User: The target is a nuclear transport factor 2 family protein from Pseudoalteromonas.

Target sequence: MTEQERGASQVVDKLILAYNDRNIEAFLDLYAEDVAFYMYPQTLMFTGKKKLIERYGLMFKKTKCLKSTSLKRIIHGNIVIDHESSQVCFNDAGKVDKYSEFVTSYQIDDGKIRKVVFFK

Starting nanobody, numbered sequentially: QVQLVESGGGLVQPGRSLRLSCAASGYLLRAFETAWYRQAPGKQRELVASIFFNGFTDYADSVKGRFTISRDNGKNTVYLQMNSLKPEDTAVYYCNVDDGKYWGQGTQVTVSS

A model of the two together, with the target as the first chain:
């Protein structure tokens, strides 16, 4: 695993930690200003940190727990593909209300996430 | 061409339930925020419930615990399950996609004793 690949993987690790901590400042700091989010194969969802705040800010504020866990990871160059599980608590931090799994790819440029693609 | 078709409205007694549907064509709902808004006569339109691309849901305080928003990605349809309906829930309900970009024509919900 190259130094570039190790760095890219570490960015995604920090992203999971910031998400799980519901730390919006730390979460946003991991993204490039012009970050683009896509739904596979090519649907552009939004661009830029302002939209990122709008999409994630309310969830971080109103949920009682978020727990994303990397189950499997592929790392190649500046690309990280993560198979993740997710748990969300709506009203009680001790009671998980929603379980899900998904695959997401991240393109890491200069230590920041520049493109995200959601798969199933 | 994007079309949003709401259905499931009607006249019901207080305490009863209704399920609204918003079926979309020409737009992939799972990629964007979908929201239900409602507008009573003489009132401003208000947000009722939202479902985000990542599955997170949010509700107005007046409907929390009674209404549930959900999405069926295979049918490209968003639902609003409305339980324990009250007269103050009477309104035209609108489906909105992508932060106000697309609106349905609305479906009337009337809750009357």
């Amino acid at each position: 695993m190259t130094e570039q690949e190790r760095g890219a993987s570490q960015v995604v690790d920090k992203l999971i930690l910031a998400y799980n901590d519901r730390n919006i400042e730390a979460f946003l700091d991991l993204y490039a200003e012009d970050v683009a989010f896509y739904m596979y194969p090519q649907t552009l969802m939004f661009t830029g940190k302002k939209k990122l705040i709008e999409r994630y800010g309310l969830m971080f504020k109103k949920t009682k727990c978020l727990k994303s866990t990397s189950l499997k990871r592929i790392i190649h160059g500046n690309i990280v593909i993560d198979h993740e599980s997710s748990q969300v608590c709506f009203n009680d931090a001790g009671k998980v209300d929603k379980y899900s799994e998904f695959v997401t790819s991240y393109q890491i440029d200069d230590g920041k996430i520049r493109k995200v693609v959601f798969f199933k | 061409q994007v079309q949003l078709v709401e259905s499931g409205g009607g006249l019901v007694q207080p305490g009863r339930s209704l399920r609204l549907s918003c079926a979309a064509s020409g737009y992939l709902l799972r990629a964007f925020e979908t929201a239900w808004y409602r507008q009573a006569p003489g009132k401003q339109r208000e947000l009722v419930a939202s479902i985000f691309f990542n599955g997170f849901t949010d509700y107005a305080d007046s409907v929390k615990g009674r209404f549930t928003i959900s999405r069926d990605n295979g049918k490209n349809t968003v639902y609003l399950q409305m339980n324990s309906l009250k007269p103050e829930d009477t309104a035209v309900y609108y489906c909105n996609v992508d932060d106000g970009k697309y609106w349905g024509q609305g479906t009337q919900v009337t809750v009357s004793s």

Advisor: All structures and binding effects here are computed predictions, with no experimental measurements behind them.

User: What happens with Y to M at position 59, in the binder's CDR2?

Advisor: The design is predicted to bind about as well as the start, which remains the running best. Neither tyrosine nor methionine makes a lasting contact with the target here.

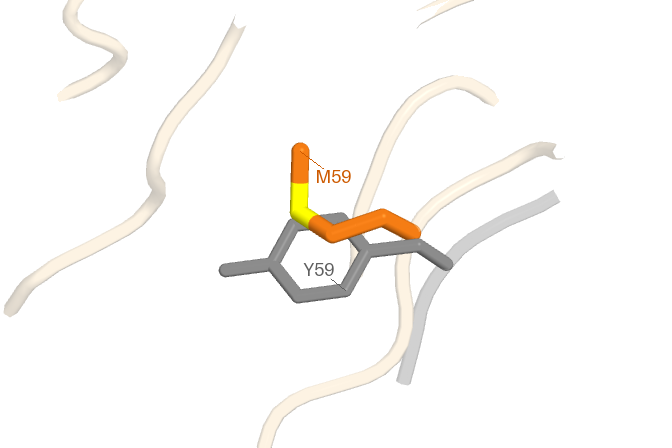
Y to M at position 59, with the old side chain gray and the new one orange; target residues, otherwise blue, are too distant to appear. The close-ups each come from a single predicted structure, whose polar contacts are dashed; the description keeps to bonds found in a majority of the models.

User: And Y to V at position 59?

Advisor: Affinity is expected to stay about the same, so Y59 stays. Valine does not engage the target either. Elsewhere, binder K64 gains a hydrogen bond to target N91, without evident benefit.

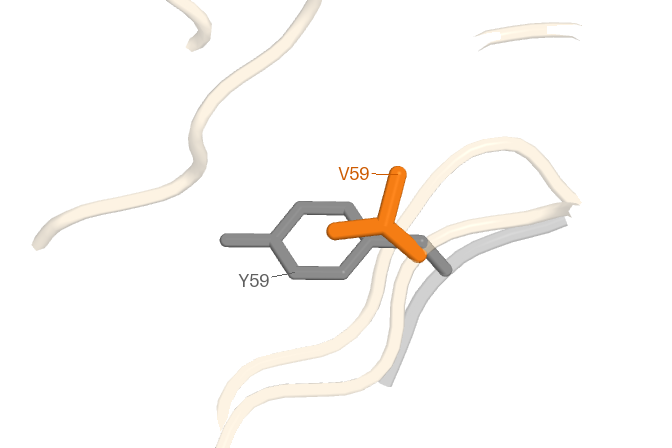
Y to V at position 59, with no target residue near enough to draw.

User: What about N to M at position 54, also in CDR2?

Advisor: This substitution is computed to be neutral and is not kept. Asparagine only grazes target M59 and K98. Methionine rests against M59 and makes a backbone hydrogen bond to K98, but the closer contact brings no clear gain.

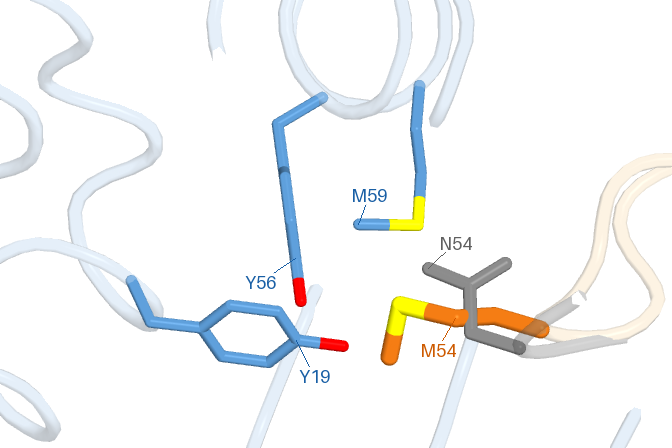
N to M at position 54, near target Y19, Y56 and M59.

User: How does D to S at position 58, in CDR2, fare?

Advisor: It is expected to reduce affinity, so D58 remains. The aspartate lies against target K62 and forms a salt bridge with it. Losing that charge pair may be the cost, though the serine design cannot be placed reliably on the target.

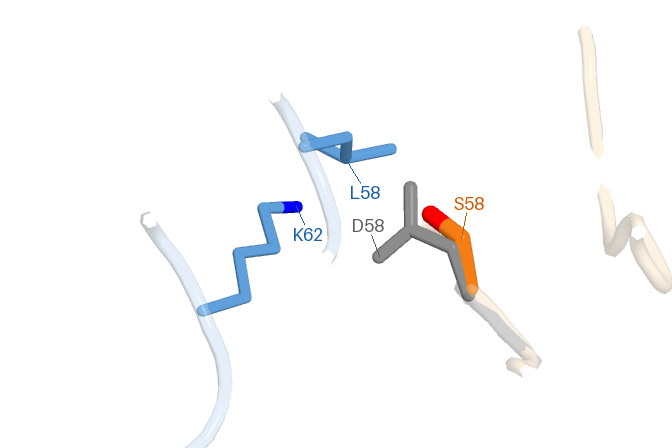
D to S at position 58, overlaid on the earlier design's pose beside target L58 and K62.

User: In CDR3, what does G to E at position 100 do?

Advisor: Predicted binding is essentially unchanged, and the start is still the running best. Neither residue holds a contact with the target, so the added charge has no steady partner there.

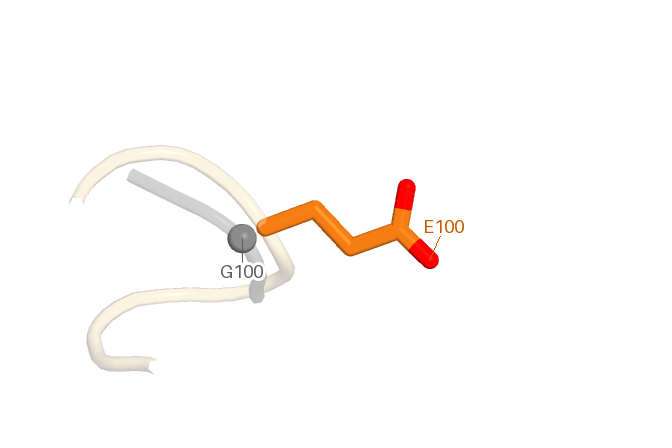
G to E at position 100, with no target residue in drawing range.

User: What about N to W at position 54?

Advisor: This design is predicted to bind better and becomes the running best. Where asparagine brushed the surface, tryptophan packs against target L58, M59 and K62. Its broad ring probably covers these nonpolar side chains and the lysine's hydrocarbon stem more fully than methionine could.

The pose also shifts. Binder F53 trades target F118 for M59, binder F56 leaves target T63, and binder R71 approaches the similarly charged target K98.

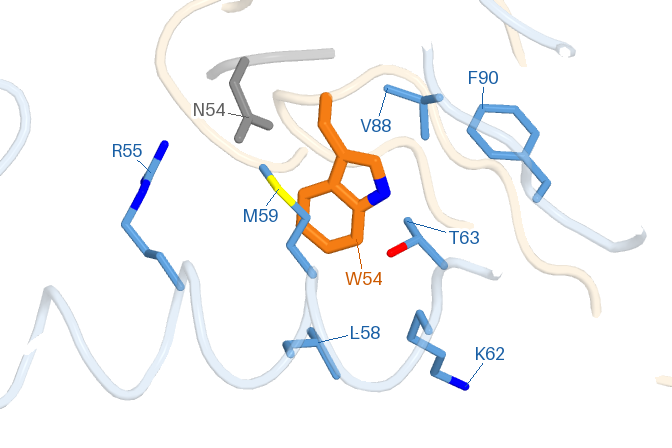
N to W at position 54, with target residues including L58, M59, K62 and F90.

User: From there, what does W to I at position 54 do?

Advisor: It is computed to be strongly unfavorable, so W54 stays. No dependable pose emerges to replace the ring's packing on target L58, M59 and K62. Hydrophobicity alone seems insufficient, as isoleucine lacks the ring's reach and flat face.

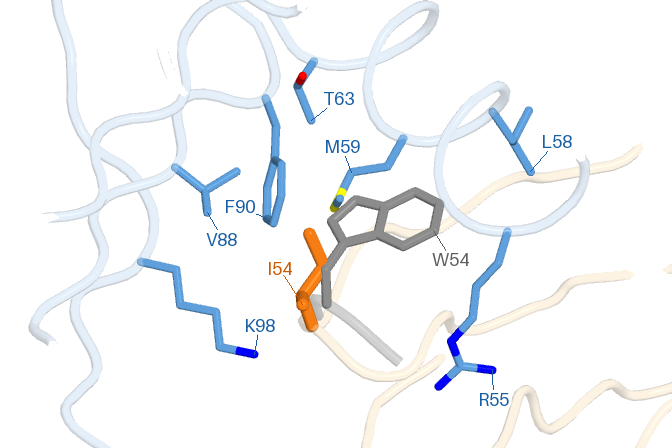
W to I at position 54, near target L58, M59 and F90.

User: And F to L at position 56, in CDR2?

Advisor: Little change in affinity is expected, and F56 is retained. Leucine touches target K62 and F90 just as phenylalanine does. Elsewhere, binder F53 replaces binder A31 against target M45.

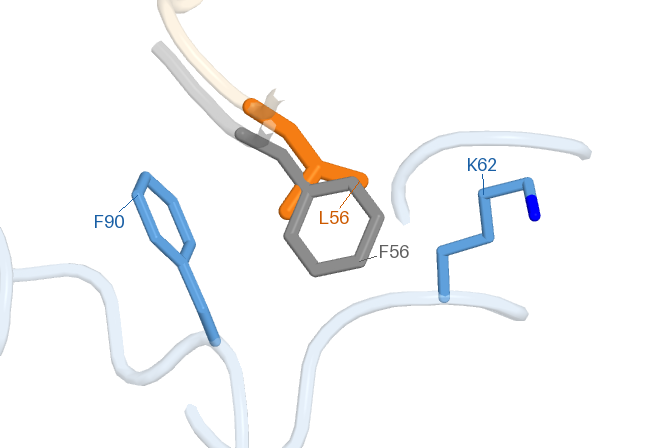
F to L at position 56, beside target K62 and F90.

User: In CDR1, how about A to N at position 31?

Advisor: The design is predicted to bind similarly, leaving the running best unchanged. Asparagine preserves alanine's contact with target M45 and its backbone hydrogen bond to target R55, but loses target M39. Binder R30 also gives up its hydrogen bond to the backbone of target K120.

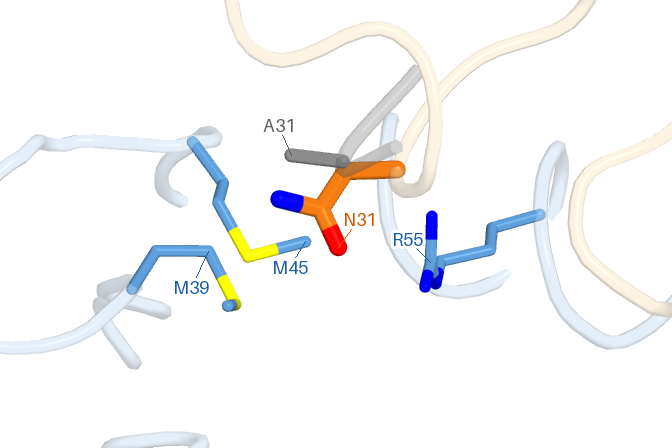
A to N at position 31, with target M39, M45 and R55.

User: What does F to W at position 56 do?

Advisor: Its computed effect is neutral, so F56 stays. The larger ring meets the same target residues, K62 and F90, suggesting that extra bulk finds little more to cover.

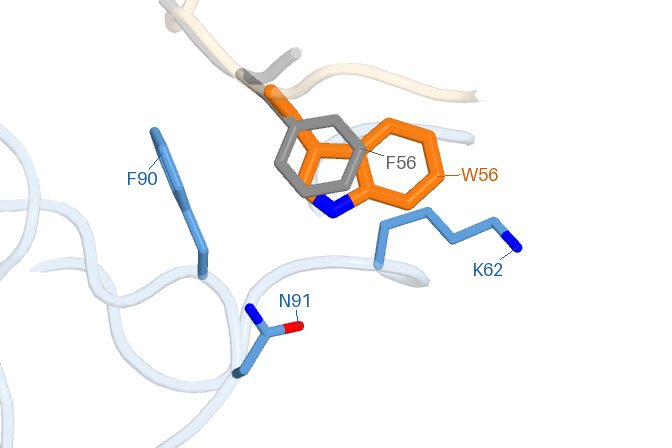
F to W at position 56, near target K62, F90 and N91.

User: And W to A at position 54?

Advisor: This is expected to reduce affinity sharply and is not carried forward. The design has no reliable pose. A methyl group presumably cannot span target L58, M59 and K62 as tryptophan does, which fits the ring being preferred to asparagine, methionine and isoleucine too.

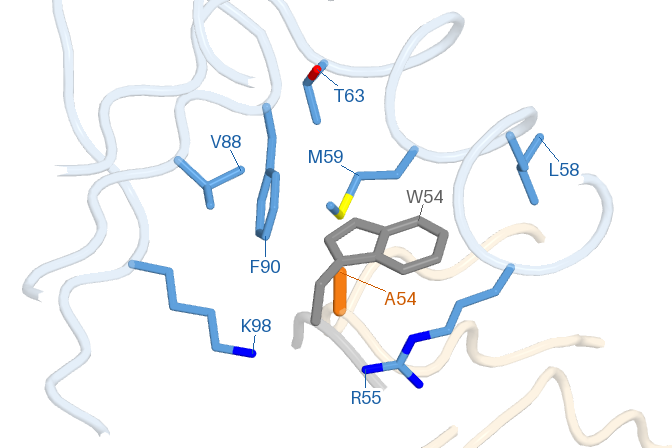
W to A at position 54, with target residues including L58, M59 and F90.

User: What about R to E at position 30, in CDR1?

Advisor: The substitution is computed to be favorable, and E30 joins W54 in the running best. Arginine lies against target M39 and hydrogen-bonds to the backbone of target K120. Glutamate keeps the M39 contact and forms a salt bridge with K120, so a negative charge plausibly suits this lysine's surroundings better.

Meanwhile, binder F32 moves from target M45 to F46, K51 and R55, binder A31 loses target M39, and binder R71 is no longer close to target K98.

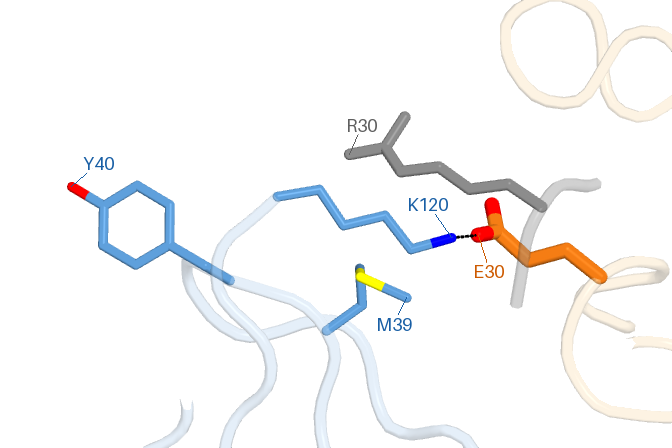
R to E at position 30, beside target M39, Y40 and K120.

User: How does F to D at position 32, in the same loop, fare?

Advisor: The design is predicted to bind far worse, so F32 is kept. Phenylalanine nestles against target F46, K51 and R55, whereas the aspartate design cannot be positioned with confidence. Despite the positive charges nearby, this site appears to need the ring's packing surface.

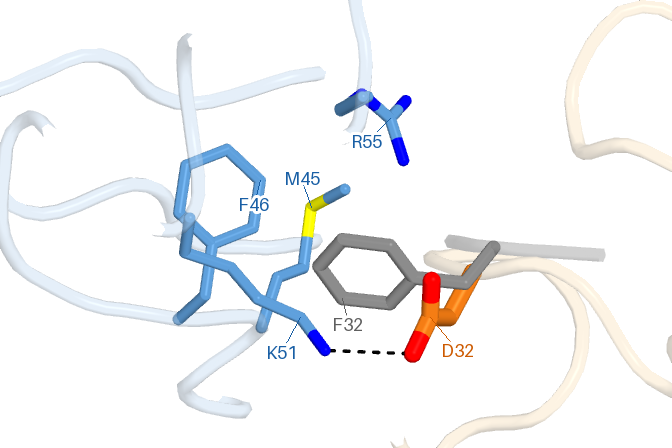
F to D at position 32, with target M45, F46, K51 and R55.

User: What happens with G to F at position 55, in CDR2?

Advisor: It is computed to be unfavorable, and glycine stays. Glycine only skims target F90 and K98, while phenylalanine presses against target M59, V88 and K98. The pose shifts, however. Binder F52 and F53 gain contacts, but binder L28 and E30 lose target M39, and binder A31 loses target M45. The added CDR2 packing may come at the expense of CDR1.

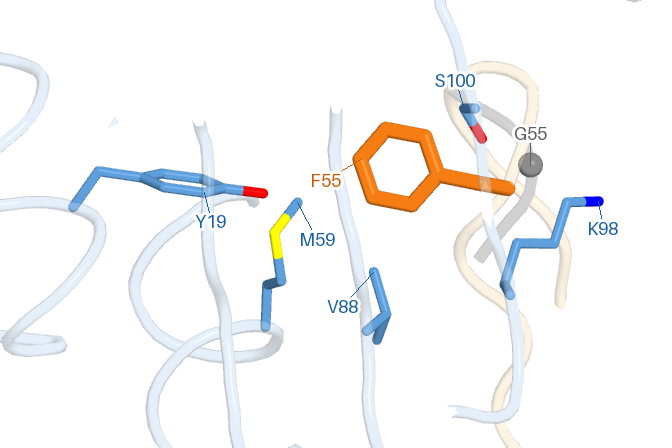
G to F at position 55, with the old binder overlaid on the new pose near target M59, V88 and K98.

User: And F to D at position 53, also in CDR2?

Advisor: This substitution is expected to enhance affinity, and D53 enters the running best alongside E30 and W54. Phenylalanine packs against target R55, Y56 and M59, and aspartate exchanges that packing for a salt bridge with R55. Pairing with the arginine's charge seems worth more here than covering it.

CDR1 rearranges as well. Binder F32 gains target T43 and M45, while binder A31 moves from target M45 to M39 and loses its backbone hydrogen bond to R55. The salt bridge from binder E30 to target K120 also disappears.

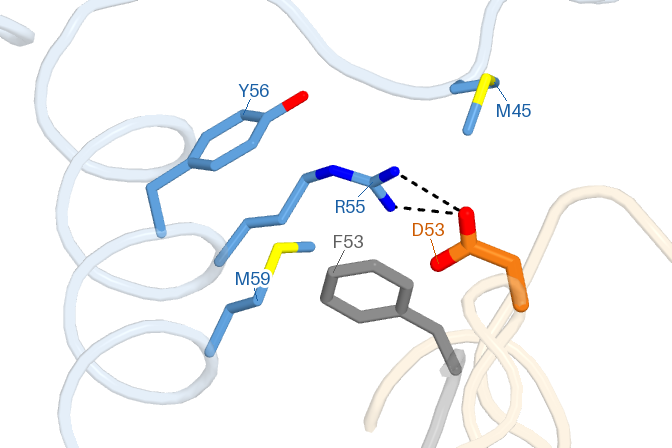
F to D at position 53, near target M45, R55, Y56 and M59.

User: What does D to G at position 53 do?

Advisor: With glycine, the design is predicted to bind much worse, so D53 remains. The salt bridge to target R55 is gone, and glycine makes no stable contact. The pose shifts, taking binder F32 from target T43 and M45 to F46 and K51. This suggests that the charge pair helps anchor the binder.

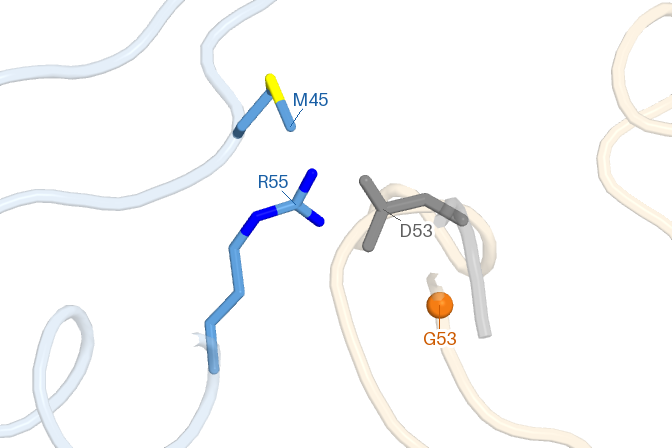
D to G at position 53, beside target M45 and R55.

User: How about F to I at position 56?

Advisor: It is computed to be highly unfavorable, and F56 stays. Isoleucine still touches target K62 and F90, and binder D58 even gains a salt bridge with K62, so the contacts do not explain the result. Since leucine and tryptophan are tolerated in an earlier running best, branching next to the backbone may be the problem.

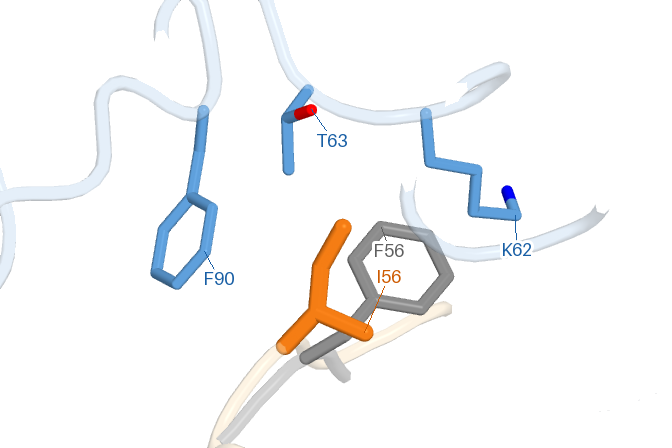
F to I at position 56, with target K62, T63 and F90.

User: Which design is best overall?

Advisor: It combines R to E at position 30, F to D at position 53 and N to W at position 54. It is predicted to bind far better than the start, with a confidently modelled interface.

Final sequence: QVQLVESGGGLVQPGRSLRLSCAASGYLLEAFETAWYRQAPGKQRELVASIFDWGFTDYADSVKGRFTISRDNGKNTVYLQMNSLKPEDTAVYYCNVDDGKYWGQGTQVTVSS

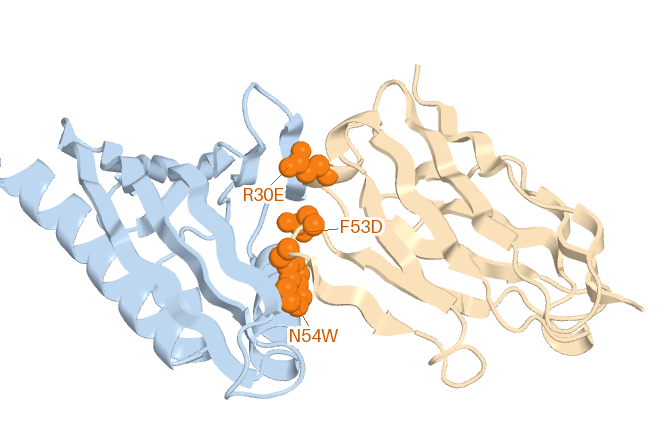
The final complex, with the target pale blue, the binder pale orange and side chains that differ from the start as orange spheres.

User: What does this target want from a binder?

Advisor: In CDR2, the predictions favor a large aromatic at position 54, where tryptophan finally covers target L58, M59 and F90 and makes a backbone hydrogen bond to K98. They also favor an acidic residue at 53, paired with target R55. Binder F52 adds packing on target L58, and position 56 meets target K62 and F90 with phenylalanine, leucine or tryptophan.

In CDR1, they favor phenylalanine at 32 against target T43, L44 and M45, with binder L28, E30 and A31 around target M39. Glutamate is preferred to arginine at 30, although its salt bridge does not persist.

The predictions argue against isoleucine or alanine at 54, glycine at 53, aspartate at 32, isoleucine at 56 and a bulky ring at 55. Serine at 58 is also disfavored in the starting design, while the substitutions tried at 59 and 100 make little difference.